User: The target is the DUF4251 domain-containing protein from Parapedobacter pyrenivorans, or possibly one domain of it.

Target sequence: MTKTMNTMKNLFGLLLLAGGLSCSSNSNRPDDDLPSEAFLLVRGDVSLTATHINAFGASLPGGAGFVASIVGKGESTFPSLNIDIHPFNNETGSHTFTKGSNGHIAINVAANTDGYYTTDEIGAGGTVTITKVYKRGVYSLLAGTFEATLVNPNNDEDIIRISGEFQDTAYPDY

Starting minibinder: MSFREIAKELAKDFGLSPDDPRVIVVANAFLGWMRMLEKYGFNEEDYEKIKRIMRKMLDKIPED

This is the structural model for those sequences.
């Protein structure tokens, strides 16, 4: 057992503890530990009323901190929304990002087979505002709003503008 | 990396079609994490760990 093994064990143990308590590794129990009141809405150039909302988190290597991901999709393959929040410390507040900023928050939309859009491109940007944070068992629950201008990395003239909100979106407690 | 490249890579590793709806949703998140990690540097072990996390996320998404 080396110091490297202990460090990875601690990071993996923290993730496993949160995942283990939620039993997220048990694939035959999807989302049965999550609140039923969650919703996620996207408006604008892409519309989504999510029927499936999933959240996940991890500690990044090298002391980079914790990332939380929120994923929403409807009954169809498209569209889907992903929000990455990094670093995340379970606090309310606004997260604004543009390409090249120190902020590591991305809003990503997969609108169709060729239509992937992200705030992590030149000419793009956005804000996620966390309006509520609270605990329920091993989960942290989030509410917030967002607005963004997203760019297709494969065609910088292909731009969409969206806004939206989410409520009671849960991920395992850190 | 592009979204299509990420989706193809994940689909290959998972034994699924790159057009599988679950792969598309997870590729969305995975690309975001990869762009973020590029700022901090990461090795092959980190990359493989994150792919395992993406597989767990995929398994929570209902099949259509």
């Amino acid at each position: 057992m080396t110091k490297t093994m202990n460090t990875m064990k601690n990071l993996f143990g923290l993730l496993l503890l949160a995942g283990g308590l939620s039993c997220s590794s048990n694939s035959n129990r999807p989302d049965d530990d999550l609140p039923s009141e969650a919703f996620l809405l996207v408006r604008g150039d892409v519309s989504l009323t999510a029927t499936h909302i999933n959240a996940f988190g991890a500690s990044l290597p090298g002391g980079a901190g914790f990332v939380a991901s929120i994923v929403g999709k409807g009954e169809s393959t498209f569209p889907s929304l992903n929000i990455d929040i990094h670093p995340f410390n379970n606090e309310t507040g606004s997260h604004t990002f543009t390409k090249g900023s120190n902020g590591h928050i991305a809003i990503n939309v997969a609108a169709n087979t060729d239509g992937y859009y992200t705030t992590d491109e030149i000419g793009a940007g956005g804000t996620v505002t966390i309006t509520k944070v609270y605990k329920r068992g091993v989960y942290s629950l989030l509410a917030g709003t967002f607005e963004a201008t997203l760019v297709n990395p494969n065609n910088d003239e292909d731009i969409i503008r969206i806004s939206g909100e989410f409520q009671d979106t849960a991920y395992p407690d850190y | 990396m592009s979204f299509r490249e990420i989706a193809k890579e994940l689909a290959k590793d998972f034994g699924l079609s790159p057009d599988d709806p679950r792969v598309i949703v997870v590729a969305n998140a995975f690309l975001g994490w990869m762009r973020m990690l590029e700022k901090y540097g990461f090795n092959e072990e980190d990359y493989e760990k994150i792919k395992r996390i993406m597989r767990k996320m995929l398994d929570k998404i209902p099949e259509d």

Expert: All structures and binding outcomes here are computed predictions, and none comes from an experiment.

User: Does mutating the binder with R4Q and E45M strengthen or weaken the complex?

Expert: It is predicted to do neither, so the starting design remains the current lead. In helix 1, R4 forms a salt bridge with the target's D114, while the neutral Q4 finds no lasting partner. Position 45, in helix 3, makes no stable contact as either residue. The pose shifts and some polar contacts change, with no clear net effect.

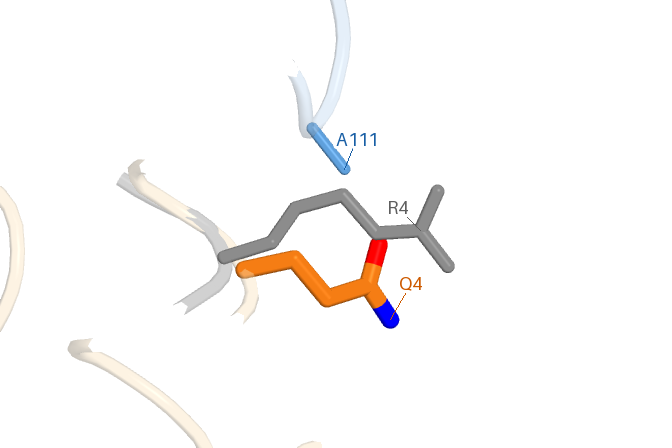
R4Q near the target's A111, with the old binder laid onto the new pose, the old side chain gray, the new one orange and the target blue. Each close-up shows one of several predicted models, with close polar atoms joined by dashes; the text follows the consensus of the predictions, so the two can differ.

User: True or false: the I24F and M36I variant would outperform the current lead.

Expert: True, by a large predicted margin, and it becomes the lead. Both mutations sit in helix 2. F24 keeps the packing on the target's F78 and exchanges T77 for T113. I36 still rests on the target's L60 and V67, and touches D84 instead of H86. A stiffer, branched side chain may suit this partly hydrophobic patch, but the pose also moves, and this variant cannot separate the two mutations.

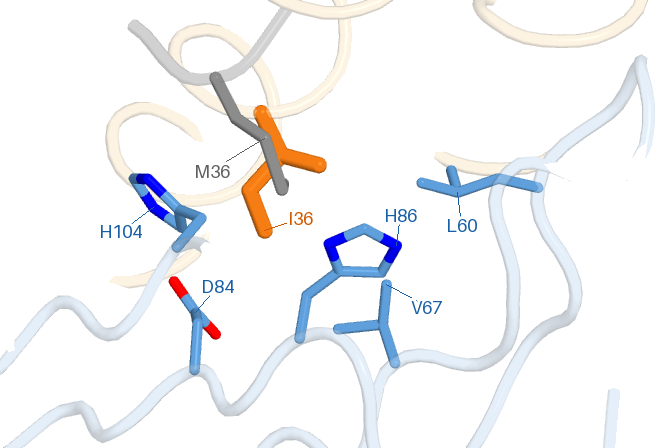
M36I beside the target's L60, V67, D84, H86 and H104.

User: Does the M57E variant retain less affinity than the current lead?

Expert: No, it is predicted to hold more, and it is carried forward. In helix 3, M57 packs against the target's N54 and V71. In a shifted pose, E57 hydrogen-bonds to N54 and Y174 and lies against F56 and Y174. The likely advantage is that glutamate's carboxylate accepts hydrogen bonds well, while its carbon stem still packs on the rings.

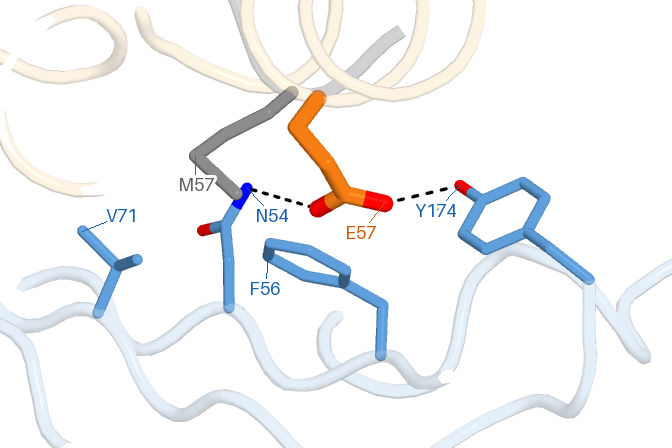
M57E with the target's N54, F56, V71 and Y174.

User: Does W33G strengthen or weaken the complex?

Expert: It weakens the modelled complex, and the lead stands. W33, in helix 2, covers the target's F56, A58, L60 and V67 and hydrogen-bonds to S69. Glycine has no side chain and keeps none of this. Binder I50 picks up L60, but that apparently cannot replace a broad ring spanning the target's strands.

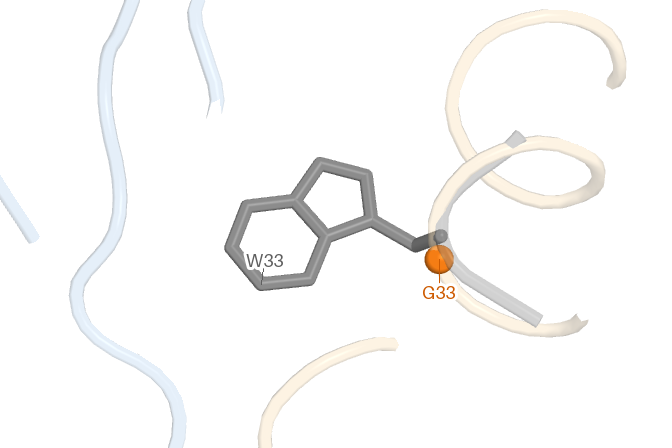
W33G, with the old binder laid onto the new pose and no target residue close enough to draw.

User: True or false: I53K would outperform the current lead.

Expert: False, it is expected to underperform badly. I53, in helix 3, packs on the target's F56 and Y174, whereas K53 only grazes A58. The binder's K56 and E57 also lose their packing on Y174. A flexible, charged side chain seems a poor substitute for a compact hydrophobic one against these rings.

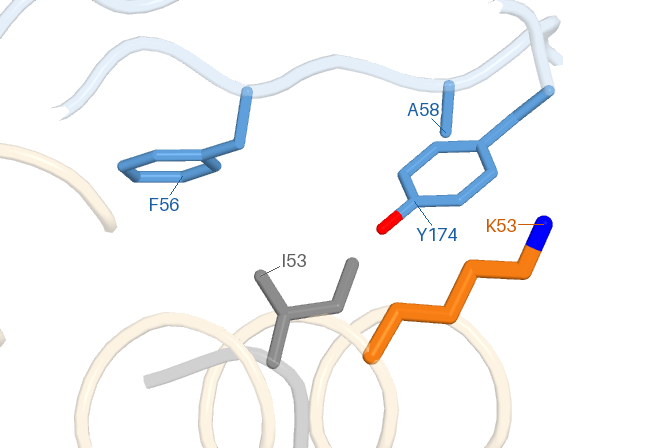
I53K with the target's F56, A58 and Y174.

User: Does K60R retain less affinity?

Expert: No, predicted affinity is about the same, so the lead is unchanged. K60, in helix 3, only brushes the target's D31, N54 and Y174. R60 settles against N54, while binder R35 loses its packing on the target's D120. Either long, positive side chain appears acceptable here.

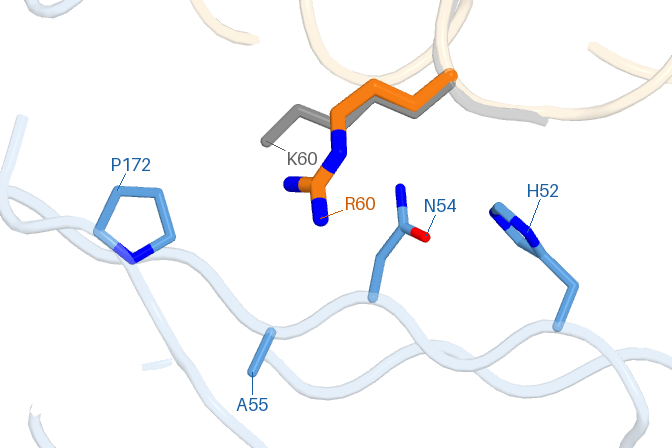
R60 and the K60 it replaces near the target's H52, N54, A55 and P172, with the old binder laid onto the new pose.

User: Does N28L strengthen or weaken binding?

Expert: It strengthens predicted binding and gives a new lead. N28, in helix 2, lies against the target's N82 and N108. L28 keeps N82 and reaches A106 and Y116, although binder L31 lets go of Y116. Leucine probably suits that methyl group and aromatic ring better than a polar amide does.

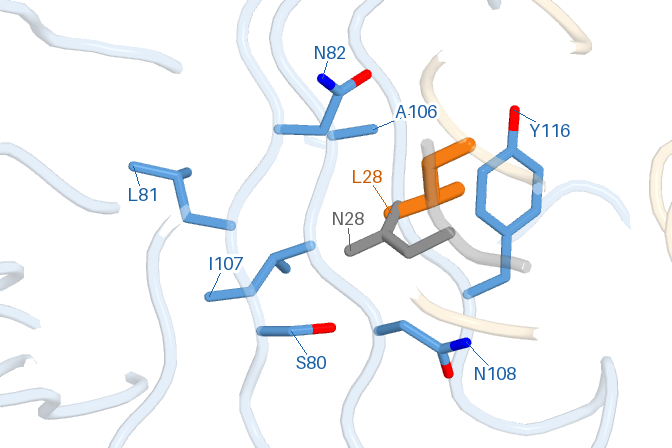
N28L among the target's S80, L81, N82, A106, I107, N108 and Y116.

User: True or false: A29I with G32A would outperform the current lead.

Expert: True in the predictions, and both helix 2 mutations are kept. A29 touches the target's F56 and makes a backbone hydrogen bond to N82, while the larger I29 packs on F56 and V71. G32 hardly meets the target, but A32 rests on its D84 and H104. Both plausibly fill spare space, and alanine also favors a helix more than glycine does. Their separate shares are unknown.

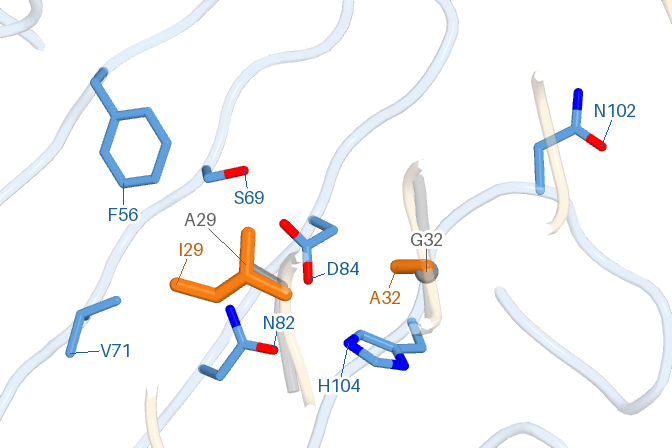
A29I and G32A with the target's F56, S69, V71, N82, D84, N102 and H104.

User: Does the K39Y and P62I variant retain less affinity?

Expert: Yes, far less is predicted, and no reliable binding pose emerges. In the lead, K39 of helix 2 hydrogen-bonds to the target's N102 and the backbone of G100. P62, in the binder's tail, packs on the target's H52 and makes a backbone hydrogen bond to K73. Losing lysine's reach or proline's rigidity could be responsible, or both.

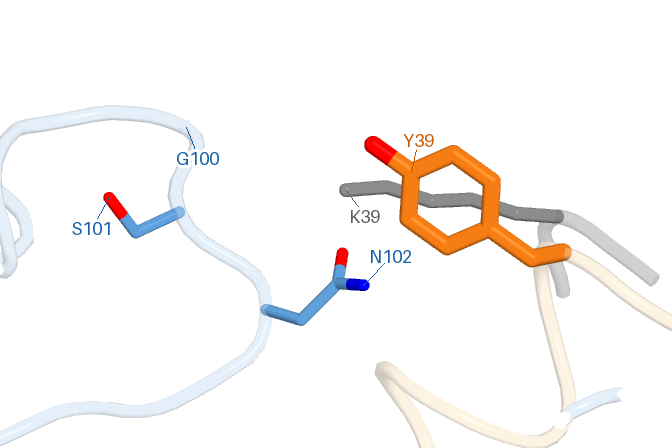
K39Y by the target's G100, S101 and N102, with the variant laid onto the earlier design's pose.

User: Does D46Y strengthen or weaken the complex?

Expert: It greatly weakens the computed complex. D46, in helix 3, touches the target's P61. Y46 keeps that, adds L60 and hydrogen-bonds to the backbone of S59, so its own contacts do not explain the loss. However, the pose shifts and binder W33 comes off L60, suggesting that the bulky ring disturbs a better arrangement.

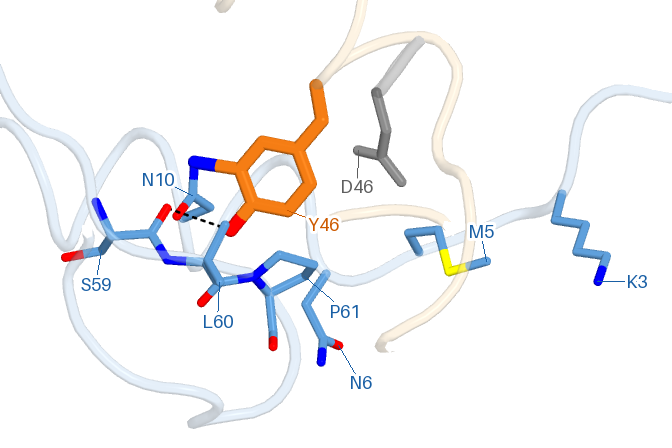
D46Y with the target's K3, M5, N6, N10, S59, L60 and P61.

User: True or false: L28K with P62F would outperform the current lead.

Expert: False, it is predicted to fall far behind. L28 packs on the target's N108 and Y116, but K28 keeps only Y116. F62 loses proline's hold on the target's H52 and K73. The pose moves, and the binder's F3 and R4 lose their packing too. Either the new charge or the altered tail could account for the drop.

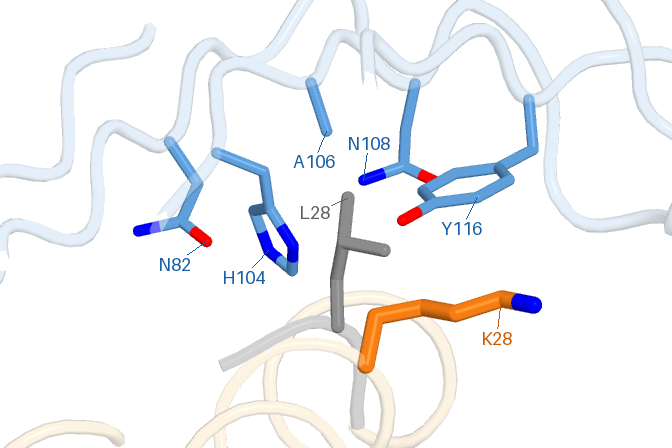
L28K with the target's N82, H104, A106, N108 and Y116.

User: Does the W33S and Y40V variant retain less affinity?

Expert: Yes, much less is expected, with no dependable pose. In the lead, W33 covers its hydrophobic patch and hydrogen-bonds to the target's S69 and D84, while Y40, also in helix 2, lies on the target's G63 and A64. Both replacements are much smaller. Given W33G, losing tryptophan probably contributes, but the cost of Y40V alone is unknown.

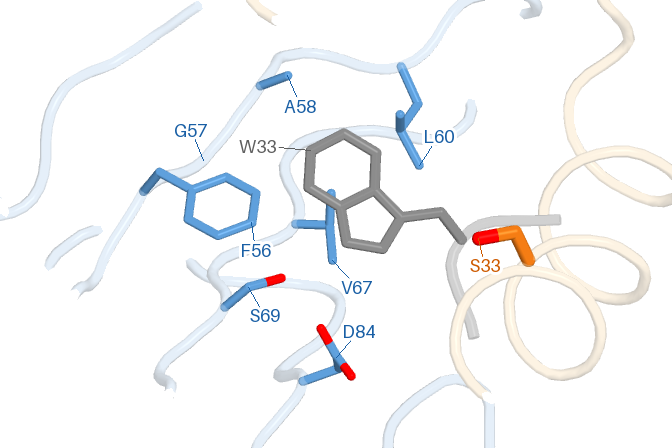
W33S by the target's F56, G57, A58, L60, V67, S69 and D84, with the variant laid onto the earlier design's pose.

User: Does W33I strengthen or weaken binding?

Expert: It sharply weakens predicted binding. I33 leaves tryptophan's patch and merely skims the target's L15. As the pose shifts, the binder's I29, A32 and I53 also lose contacts. Isoleucine is hydrophobic, but it lacks the flat surface and hydrogen-bond donor that this site seems to need.

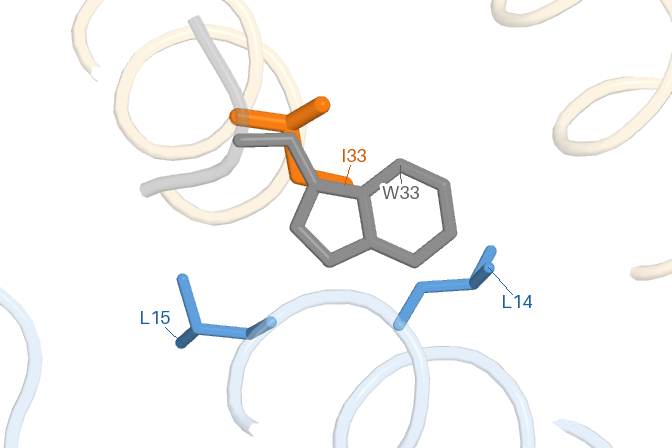
W33I near the target's L14 and L15, with the old binder laid onto the new pose.

User: True or false: P62A would outperform the current lead.

Expert: False, it is modelled as far weaker. A62 holds neither H52 nor K73 of the target, the pose shifts, and binder D64 loses its salt bridge to K73. Proline's ring restricts the backbone and may keep the tail in place. Losing it could also explain the paired variants containing P62I and P62F, leaving the effects of K39Y and L28K unresolved.

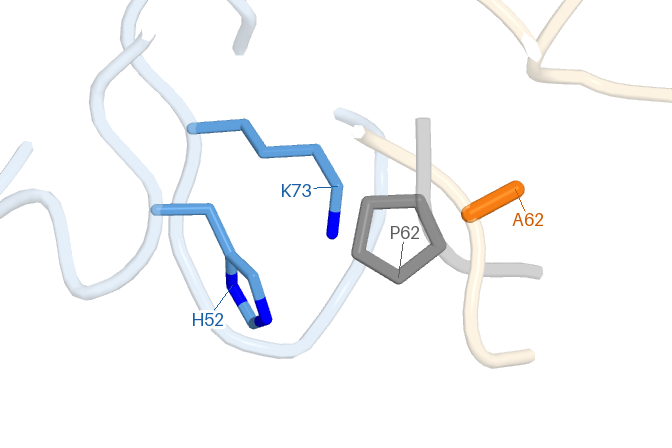
P62A with the target's H52 and K73.

User: Does W33L retain less affinity?

Expert: Yes, far less in the predictions, and no convincing pose is found. Leucine forms helices readily, yet it cannot match tryptophan's span from the target's F56 to L60 or hydrogen-bond to S69 and D84. Every replacement tried here is smaller and nonaromatic, so size, shape and hydrogen bonding may all matter.

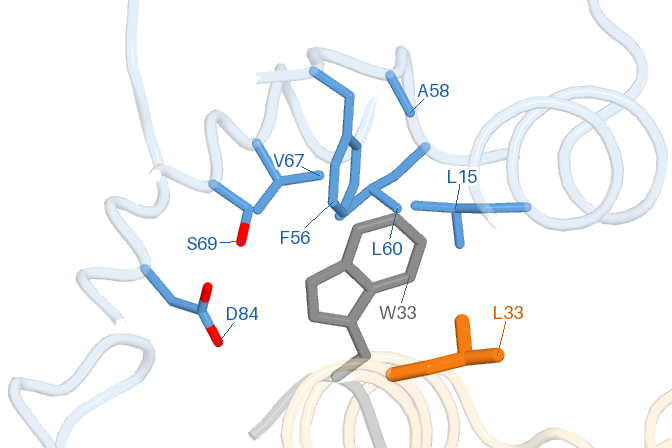
W33L with the target's L15, F56, A58, L60, V67, S69 and D84.

User: Does F24I strengthen or weaken the complex?

Expert: Neither, by prediction, and F24 stays. I24 packs on the same target residues, F78, A111 and N112, though the backbone hydrogen bond to N108 disappears. An aromatic ring seems optional here. This reversal hints that M36I drove the earlier joint gain, although the binder has changed since then.

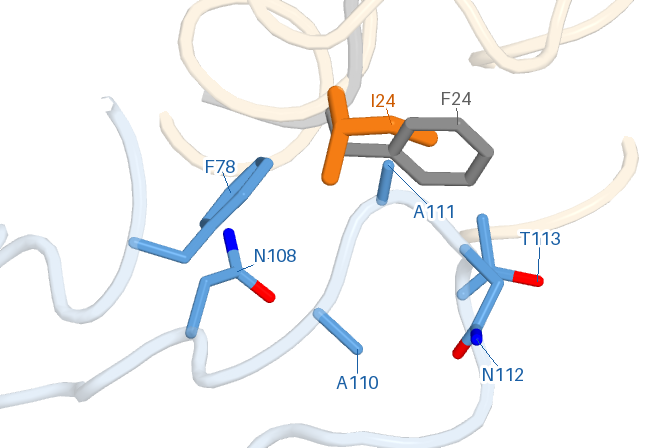
F24I with the target's F78, N108, A110, A111, N112 and T113.

User: True or false: F42S would outperform the current lead.

Expert: False, it is expected to do much worse. Position 42 lies in the loop between helices 2 and 3, and neither residue steadily touches the target, so direct contacts offer no explanation. Elsewhere, binder W33 loses its hydrogen bond to the target's S69, and I29 slips from V71 to V67. Phenylalanine may brace the binder's own fold.

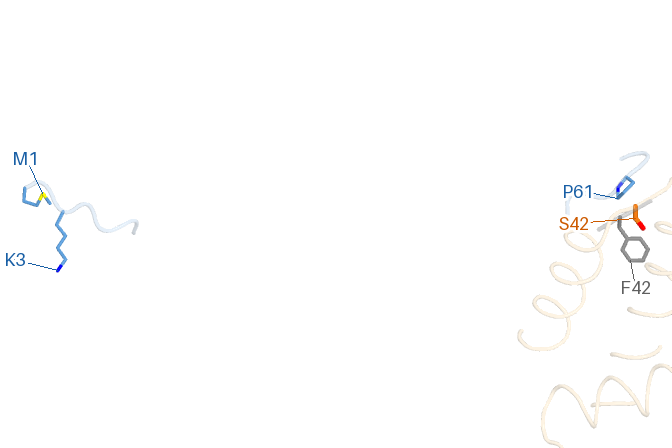
F42S with the target's M1, K3 and P61.

User: Does the L37K and N43E variant retain less affinity?

Expert: Yes, predicted affinity falls steeply, and no trustworthy pose remains. In the lead, L37 of helix 2 packs on the target's P61, while N43, in the following loop, has no stable target contact. A charge beside that nonpolar proline is a plausible cause, but an effect of E43 on the binder's loop cannot be excluded.

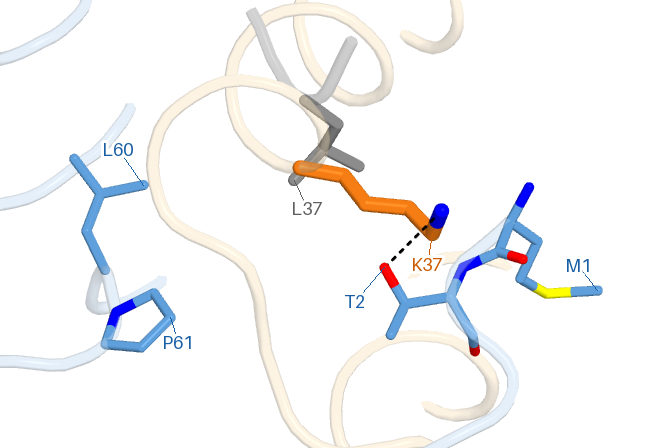
L37K with the target's M1, T2, L60 and P61.

User: Which design is best overall?

Expert: The current lead, carrying I24F, N28L, A29I, G32A, M36I and M57E. It is predicted to bind far better than the starting design, with a confidently modelled interface.

Final sequence: MSFREIAKELAKDFGLSPDDPRVFVVALIFLAWMRILEKYGFNEEDYEKIKRIMRKELDKIPED

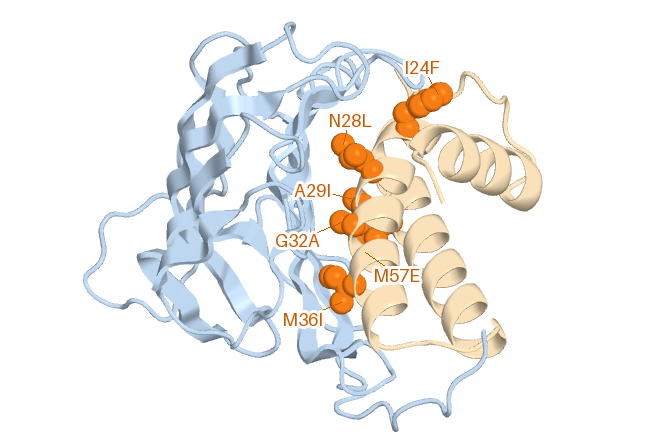
The whole final complex, with the target pale blue, the binder pale orange and side chains that differ from the start as orange spheres.

User: What does this target want from a binder?

Expert: The predictions favor a largely hydrophobic helix 2 lying across the target's strands, centered on W33, which covers F56, A58, L60 and V67 and hydrogen-bonds to S69 and D84. Around it, they favor leucine at binder position 28 against the target's Y116, and phenylalanine or isoleucine at 24 against F78. I29, A32 and I36 fit well, though each arrives alongside another mutation.

In helix 3, they favor hydrophobic I53 and hydrogen-bonding E57, both meeting the target's Y174. In the binder's loops, P62 appears to anchor the tail and F42 may support the fold.

They disfavor smaller residues at binder position 33, lysine at 53, tyrosine at 46, serine at 42 and replacing P62. Lysine at 28 or 37 is also suspect, though seen only in paired mutations.